Engineer: The surface this minibinder covers is a patch of helices and loops on NuoE, a subunit of bacterial NADH-quinone oxidoreductase. It offers nonpolar side chains, exposed backbone and several glutamates.

The target is: MCGKCCGKSEAYLKPFEDIMADFEGKESDLIPILQRIQAAYGYLPEDVIRELSERTGIFVTKIMGVATFYSQFRLEPIGEHTIRVCFGTACHVNGAEAIADALSDELKVPVGGTTPDGKFTLESVACLGCCSLAPVITIDDETYGRLTADKARDIIRDMYAKEGAK

The starting binder is: DLLLREYERIMLELFEEMDRRASTSEHRRIVRMRRKRFEIIARLLTRTGSYDKADVAQEVLNVRAKMPEELHALVDVYYAKVLALLAQ

This is the structural model for those sequences.
Amino acid sequence: MCGKCCGKSEAYLKPFEDIMADFEGKESDLIPILQRIQAAYGYLPEDVIRELSERTGIFVTKIMGVATFYSQFRLEPIGEHTIRVCFGTACHVNGAEAIADALSDELKVPVGGTTPDGKFTLESVACLGCCSLAPVITIDDETYGRLTADKARDIIRDMYAKEGAK
Amino acid sequence: DLLLREYERIMLELFEEMDRRASTSEHRRIVRMRRKRFEIIARLLTRTGSYDKADVAQEVLNVRAKMPEELHALVDVYYAKVLALLAQ
């Protein structure tokens, strides 16, 4: 059994090893390899991208060029829930920044980030089409309007309470 | 690697300038999302130490392809800076 410094495990890389068994590792394999990696890990982890580069000899810039050009690929974990804060004109006038700040503080991640527990991704969008409900967010496909910072925090706290103690 | 450090500096400056020039919050969101992706690329380049100069230049064009048209001229200025860097 391989013992490695820093504790990186064979289990973490096992899905990647299984994927690579199906490919020669040529540049023409990049898209299907990345698709398989994303299916297994949920996104394209940096450590796996580095291993792909080291094993195939394909430069990291080439791999990342493919991964960042096609919109299907995710370079950060996507949370179980996606929170979208509307920054359209009506929402901006009605305090969307305060809503985004409250959510970011409650989740401990910046806008654009995913919580370490994998539950929430926080995003901003230009317009949700719900200007009469400003300030508005969506969580997945549910819309929450006429928000205050306190209501936004409460929504997050309620969702954590419903989904378990820790 | 001095070249990678200067590349990173040039590109981060580009993202800062695009953020300032973006005319809408949606355009700024696009800029910030792509900056975040670039930061991942920069970390990977530093960790592996392996890169092809042509691919480094192509990454600037990949950024351009994802930007709103209002920012394309700015990216083109910085693309020229990257090309000059790589010609050393």
């Amino acid at each position: 059994m391989c013992g490695k410094c820093c504790g990186k495990s064979e289990a973490y890389l096992k899905p990647f090893e299984d994927i690579m068994a199906d490919f020669e590792g040529k540049e023409s394999d990049l898209i299907p390899i990345l698709q398989r990696i994303q299916a297994a890990y949920g996104y394209l982890p940096e450590d796996v991208i580095r291993e792909l580069s080291e094993r195939t000899g394909i430069f990291v810039t080439k791999i990342m060029g493919v991964a960042t050009f096609y919109s299907q690929f995710r370079l950060e974990p996507i949370g179980e829930h996606t929170i979208r804060v509307c920054f359209g004109t009506a929402c901006h006038v009605n305090g969307a920044e305060a809503i985004a700040d409250a959510l970011s503080d409650e989740l401990k991640v910046p806008v654009g980030g995913t919580t370490p527990d994998g539950k929430f991704t926080l995003e901003s969008v230009a317009c949700l089409g719900c200007c009469s409900l400003a300030p508005v967010i969506t969580i997945d496909d549910e819309t929450y309007g006429r928000l205050t910072a306190d209501k936004a925090r409460d929504i997050i706290r309620d969702m954590y309470a419903k989904e378990g103690a820790k | 690697d001095l070249l990678l450090r200067e590349y990173e500096r040039i590109m981060l400056e580009l993202f800062e300038e695009m953020d300032r020039r973006a005319s809408t919050s949606e355009h700024r969101r696009i800029v910030r999302m792509r900056r975040k992706r670039f930061e991942i690329i920069a970390r990977l380049l530093t960790r592996t130490g392996s890169y092809d100069k042509a691919d480094v230049a192509q990454e600037v064009l990949n950024v351009r392809a994802k930007m709103p048209e209002e920012l394309h001229a700015l990216v083109d200025v910085y693309y020229a800076k990257v090309l000059a860097l790589l010609a050393q």

Analyst: Every structure and outcome here is a model's prediction, and none comes from a binding measurement. Each variant is compared with the incumbent, the best design so far.

Engineer: Binder S50 sits in a loop, against target F59. What does S50V do?

Analyst: It is computed to be neutral, so the incumbent stays. Valine still rests on F59, and new contacts elsewhere, with target F87, V111 and M64, bring no clear benefit.

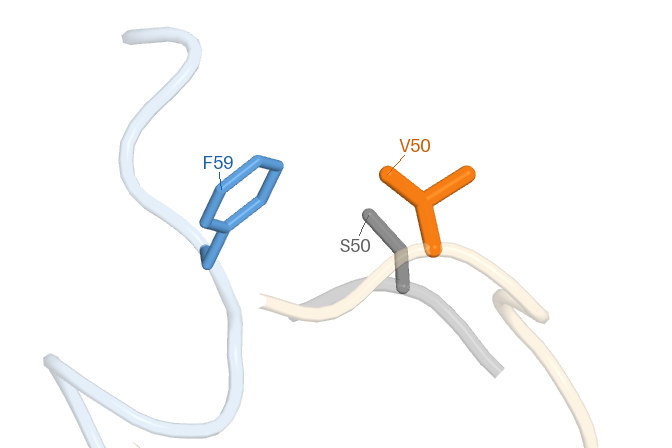
S50V beside target F59, with the old side chain gray, the new one orange and target residues blue. In every panel, a dashed line is a polar contact in that particular model; the text goes by what most predictions agree on, which may be fewer bonds.

Engineer: And S50N, which puts a polar amide by that same ring?

Analyst: Binding is about as likely as before, by the model. Asparagine keeps the F59 contact, and binder R29 reaches target V111. The position seems to tolerate either chemistry, and serine remains.

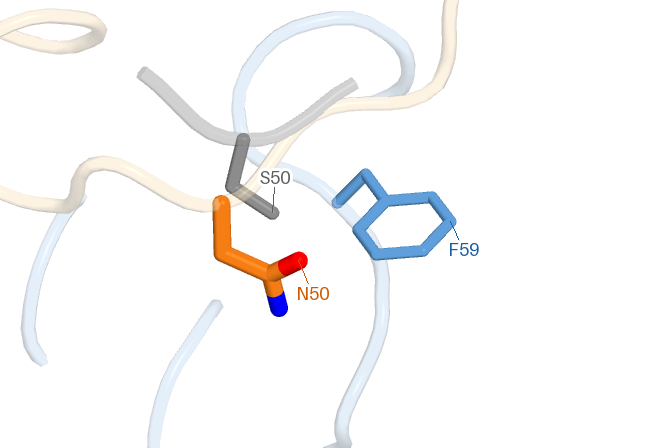
S50N beside target F59.

Engineer: L44, on binder helix 2, lies against target E46, V60 and M64. How does L44T fare?

Analyst: The mutation is computed to be unfavorable and is dropped. The model cannot place this variant reliably, so its contacts are unknown. Threonine is shorter and more polar, and probably covers the nonpolar V60 and M64 less well.

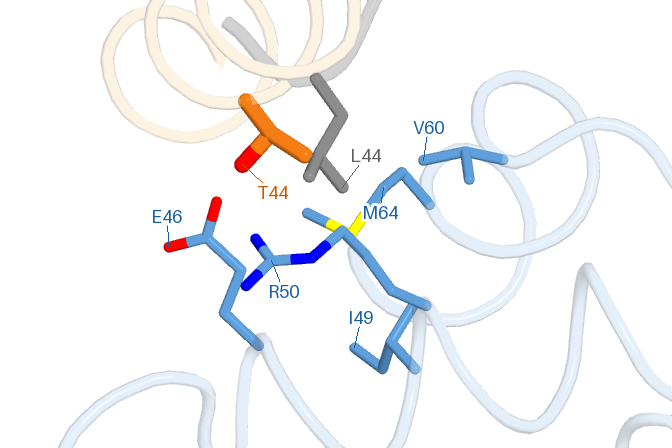
L44T with target E46, I49, R50, V60 and M64.

Engineer: On binder helix 3, D55 hydrogen-bonds to target T61 and forms a salt bridge with K62. What about D55W?

Analyst: By the model, that variant is less likely to bind, so aspartate stays. No dependable pose emerges, but a bulky, uncharged indole cannot keep the salt bridge, which may explain the loss.

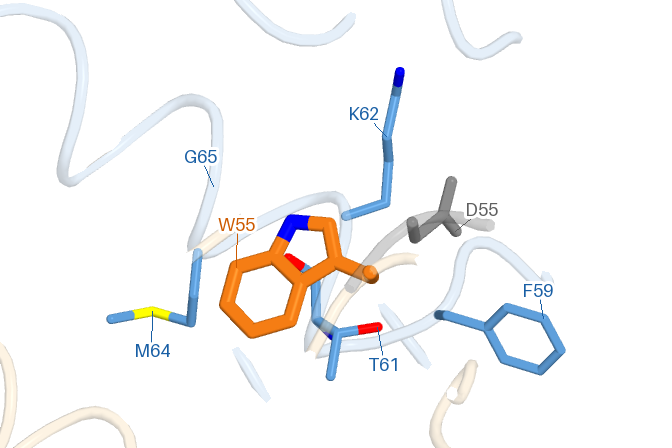
D55W with target F59, T61, K62, M64 and G65.

Engineer: I40, on binder helix 2, touches target E46 and L75. What happens with I40R?

Analyst: It is computed to be unfavorable, and isoleucine is retained. The variant's placement is uncertain. Although target glutamates are nearby, nonpolar contact with L75 may matter more than a possible charge pair.

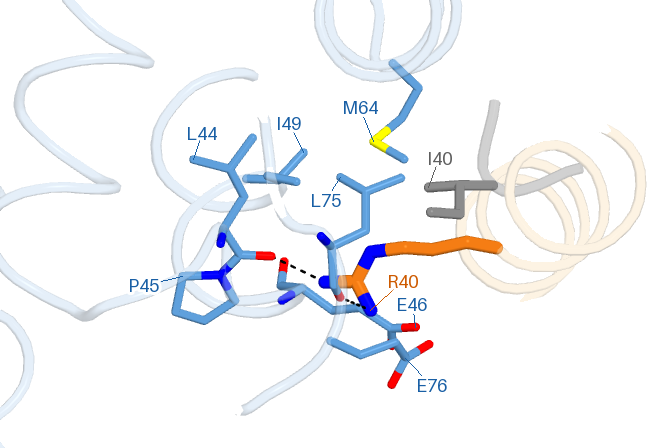
I40R among target residues including E46, I49, M64, L75 and E76.

Engineer: S25, on the same helix, has no consistent partner on the target. Does S25M change anything?

Analyst: The model finds it about equally likely to bind, and it is not carried forward. The pose is too uncertain for contacts to explain that result.

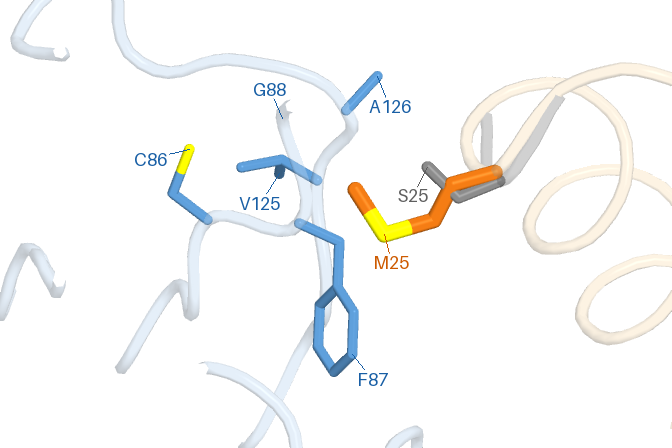
S25M overlaid on the incumbent's pose, with target C86, F87, G88, V125 and A126.

Engineer: Binder I41, also on helix 2, leans on target M64. How does I41Y compare?

Analyst: This variant is far more likely to bind, by the model, and becomes the incumbent. Tyrosine keeps M64 and extends to target T68, while binder R37 gains hydrogen bonds to the backbone of target A67 and T68. Binder R29 also meets target V111, though binder I40 leaves target E46 and binder K66 loses its hydrogen bond to target F69. The larger ring plausibly fills the space better and helps seat R37.

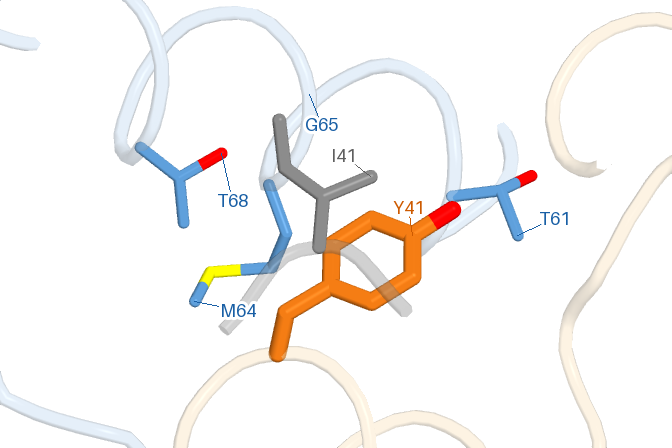
I41Y with target T61, M64, G65 and T68.

Engineer: K66, on binder helix 3, still lies against target F69. What of K66L?

Analyst: The computed effect is neutral, so lysine stays. Leucine also touches F69, suggesting that a hydrocarbon chain serves here with or without a charge. Elsewhere, binder S25 loses a contact it has with target E97 in the incumbent.

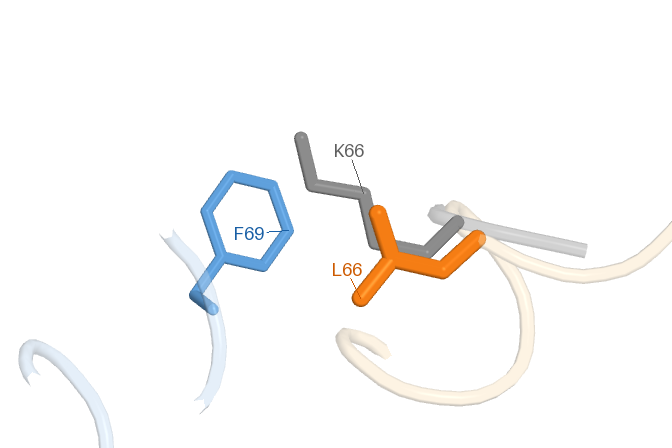
K66L beside target F69.

Engineer: R37, on binder helix 2, now hydrogen-bonds to the backbone of target A67, T68, Y70 and F73, and lies along T68 and L75. What does R37L do?

Analyst: It is computed to be strongly unfavorable, and arginine is kept. There is no trustworthy pose to inspect. Leucine offers nonpolar surface, but its side chain cannot donate hydrogen bonds to backbone carbonyls, so losing that network is the likely cost.

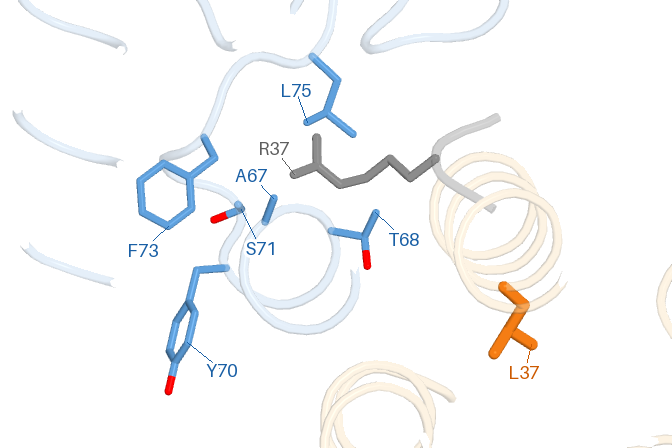
R37L overlaid on the incumbent's pose, with target A67, T68, Y70, S71, F73 and L75.

Engineer: Farther along that helix, binder L45 contacts target V60 and T61. And L45V?

Analyst: Binding becomes more likely, by the model, making I41Y+L45V the incumbent. Valine keeps T61 and gives up V60, while binder Y41 now also reaches target G65. The shorter side chain may let the tyrosine, a helical turn away, settle closer.

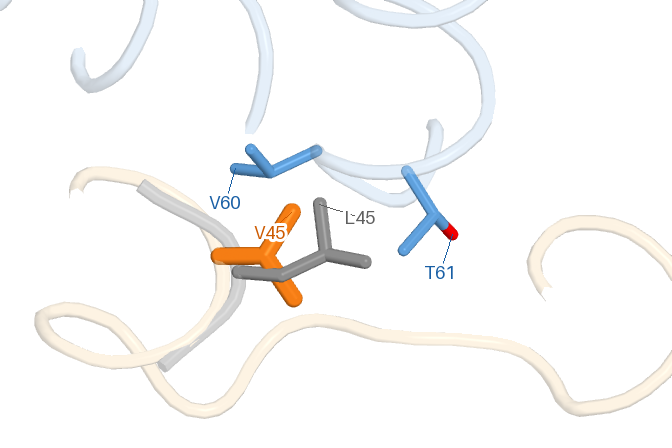
L45V with target V60 and T61.

Engineer: K36, on binder helix 2, forms a salt bridge with target E76 and touches P110. How does K36H turn out?

Analyst: It is computed to be favorable and joins the incumbent. Histidine trades the salt bridge for a hydrogen bond to E76 and rests against both E76 and P110. Binder E26 also gains contact with target E97. A compact ring may fit this spot better than a flexible lysine.

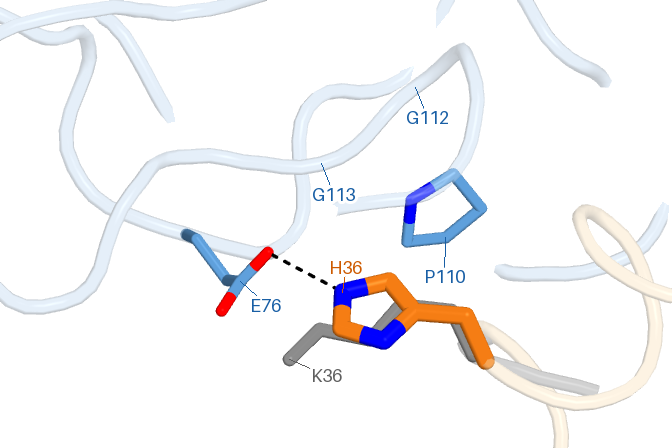
K36H with target E76, P110, G112 and G113.

Engineer: In this incumbent, the binder's loop residue S50 touches target V60 and hydrogen-bonds to the backbone of V60 and T61. What does S50N do in this setting?

Analyst: By the model, it is no more or less likely to bind, so serine remains. Asparagine keeps the V60 interactions and adds target F59, but the backbone bond to T61 goes. Those changes may offset each other.

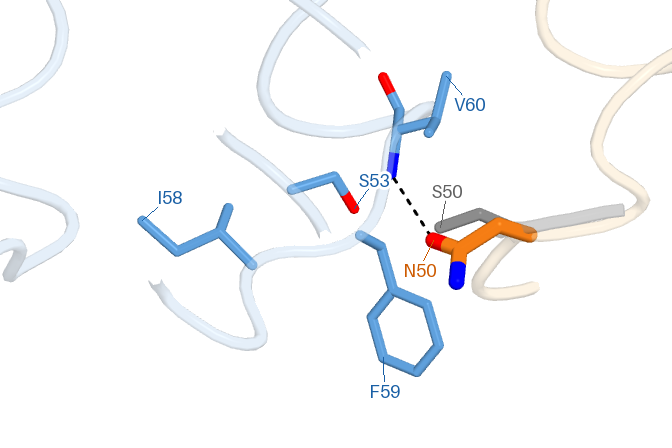
S50N with target S53, I58, F59 and V60.

Engineer: R32, on binder helix 2, only grazes target P110. What about reversing its charge with R32D?

Analyst: That is computed to be neutral and is not adopted. Aspartate is just as marginal to P110, so the position is probably too peripheral for charge to matter. Binder M33 gains contact with target V111, and binder K66 bonds to the backbone of target F69, while binder R34 loses its bonds to the backbone of target T68 and F69.

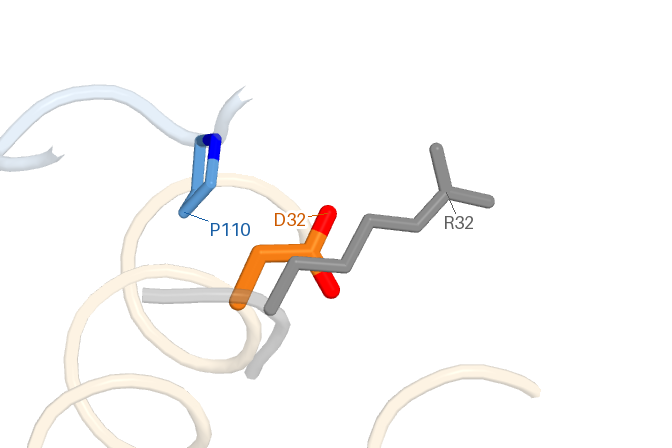
R32D near target P110.

Engineer: Back on helix 3, binder K66 rests on target F69. How does K66Q do?

Analyst: The modelled likelihood of binding hardly moves, and the incumbent stands. Glutamine touches F69 and hydrogen-bonds to its backbone, and binder M33 meets target V111. Against that, binder R34 loses the same backbone bonds and binder Y41 leaves target G65, perhaps an even exchange.

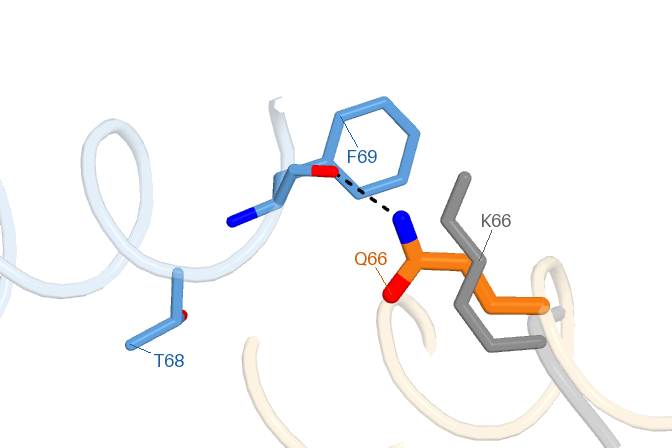
K66Q with target T68 and F69.

Engineer: Binder D52, in the loop, touches target F59 and bonds through its own backbone to target T61. What does D52L give?

Analyst: A neutral result, by the model, so aspartate stays. Leucine preserves both interactions, probably because neither needs a carboxylate. Binder M33, K66 and R34 shift their contacts as they do with R32D.

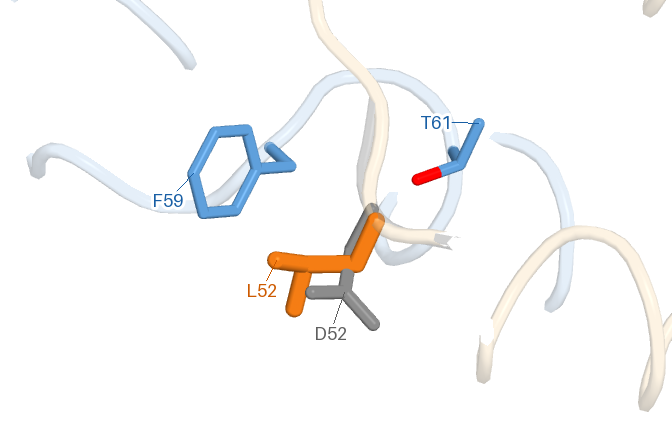
D52L with target F59 and T61.

Engineer: Which design ranks best overall?

Analyst: I41Y+L45V+K36H, which by the model is far more likely to bind than the start and has a confidently predicted interface.

Its sequence is: DLLLREYERIMLELFEEMDRRASTSEHRRIVRMRRHRFEIYARLVTRTGSYDKADVAQEVLNVRAKMPEELHALVDVYYAKVLALLAQ

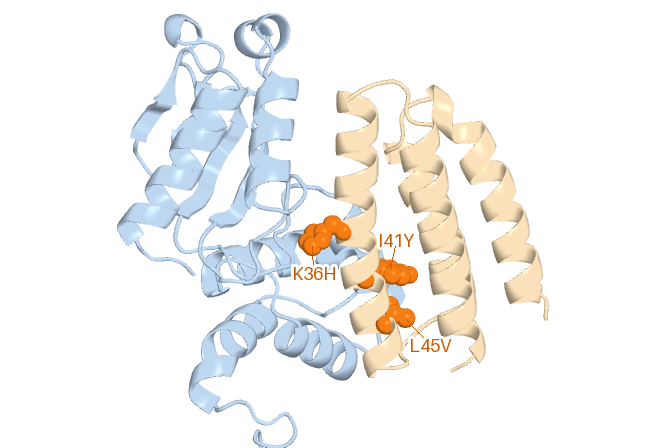
The final complex, with the target pale blue, the binder pale orange and the side chains of I41Y+L45V+K36H as orange spheres.

Engineer: What does this target want from a binder, then?

Analyst: The predictions favor an interface carried mainly by binder helix 2. It has arginine at 37 to bond with the target backbone from A67 to F73, tyrosine at 41 to cover target M64 and T68, and sizeable nonpolar side chains at 40 and 44, facing target L75, V60 and M64. Valine is preferred to leucine at binder position 45, and histidine to lysine at 36, beside target E76. On helix 3, the predictions favor aspartate at 55, paired with target T61 and K62.

Binder positions 32, 50, 52 and 66 tolerate the substitutions tried, as does 25, though without a reliable pose. The changes to avoid, by the model, are a small polar residue at 44, a long charged one at 40, a bulky aromatic at 55 and, above all, giving up the hydrogen-bonding arginine at 37.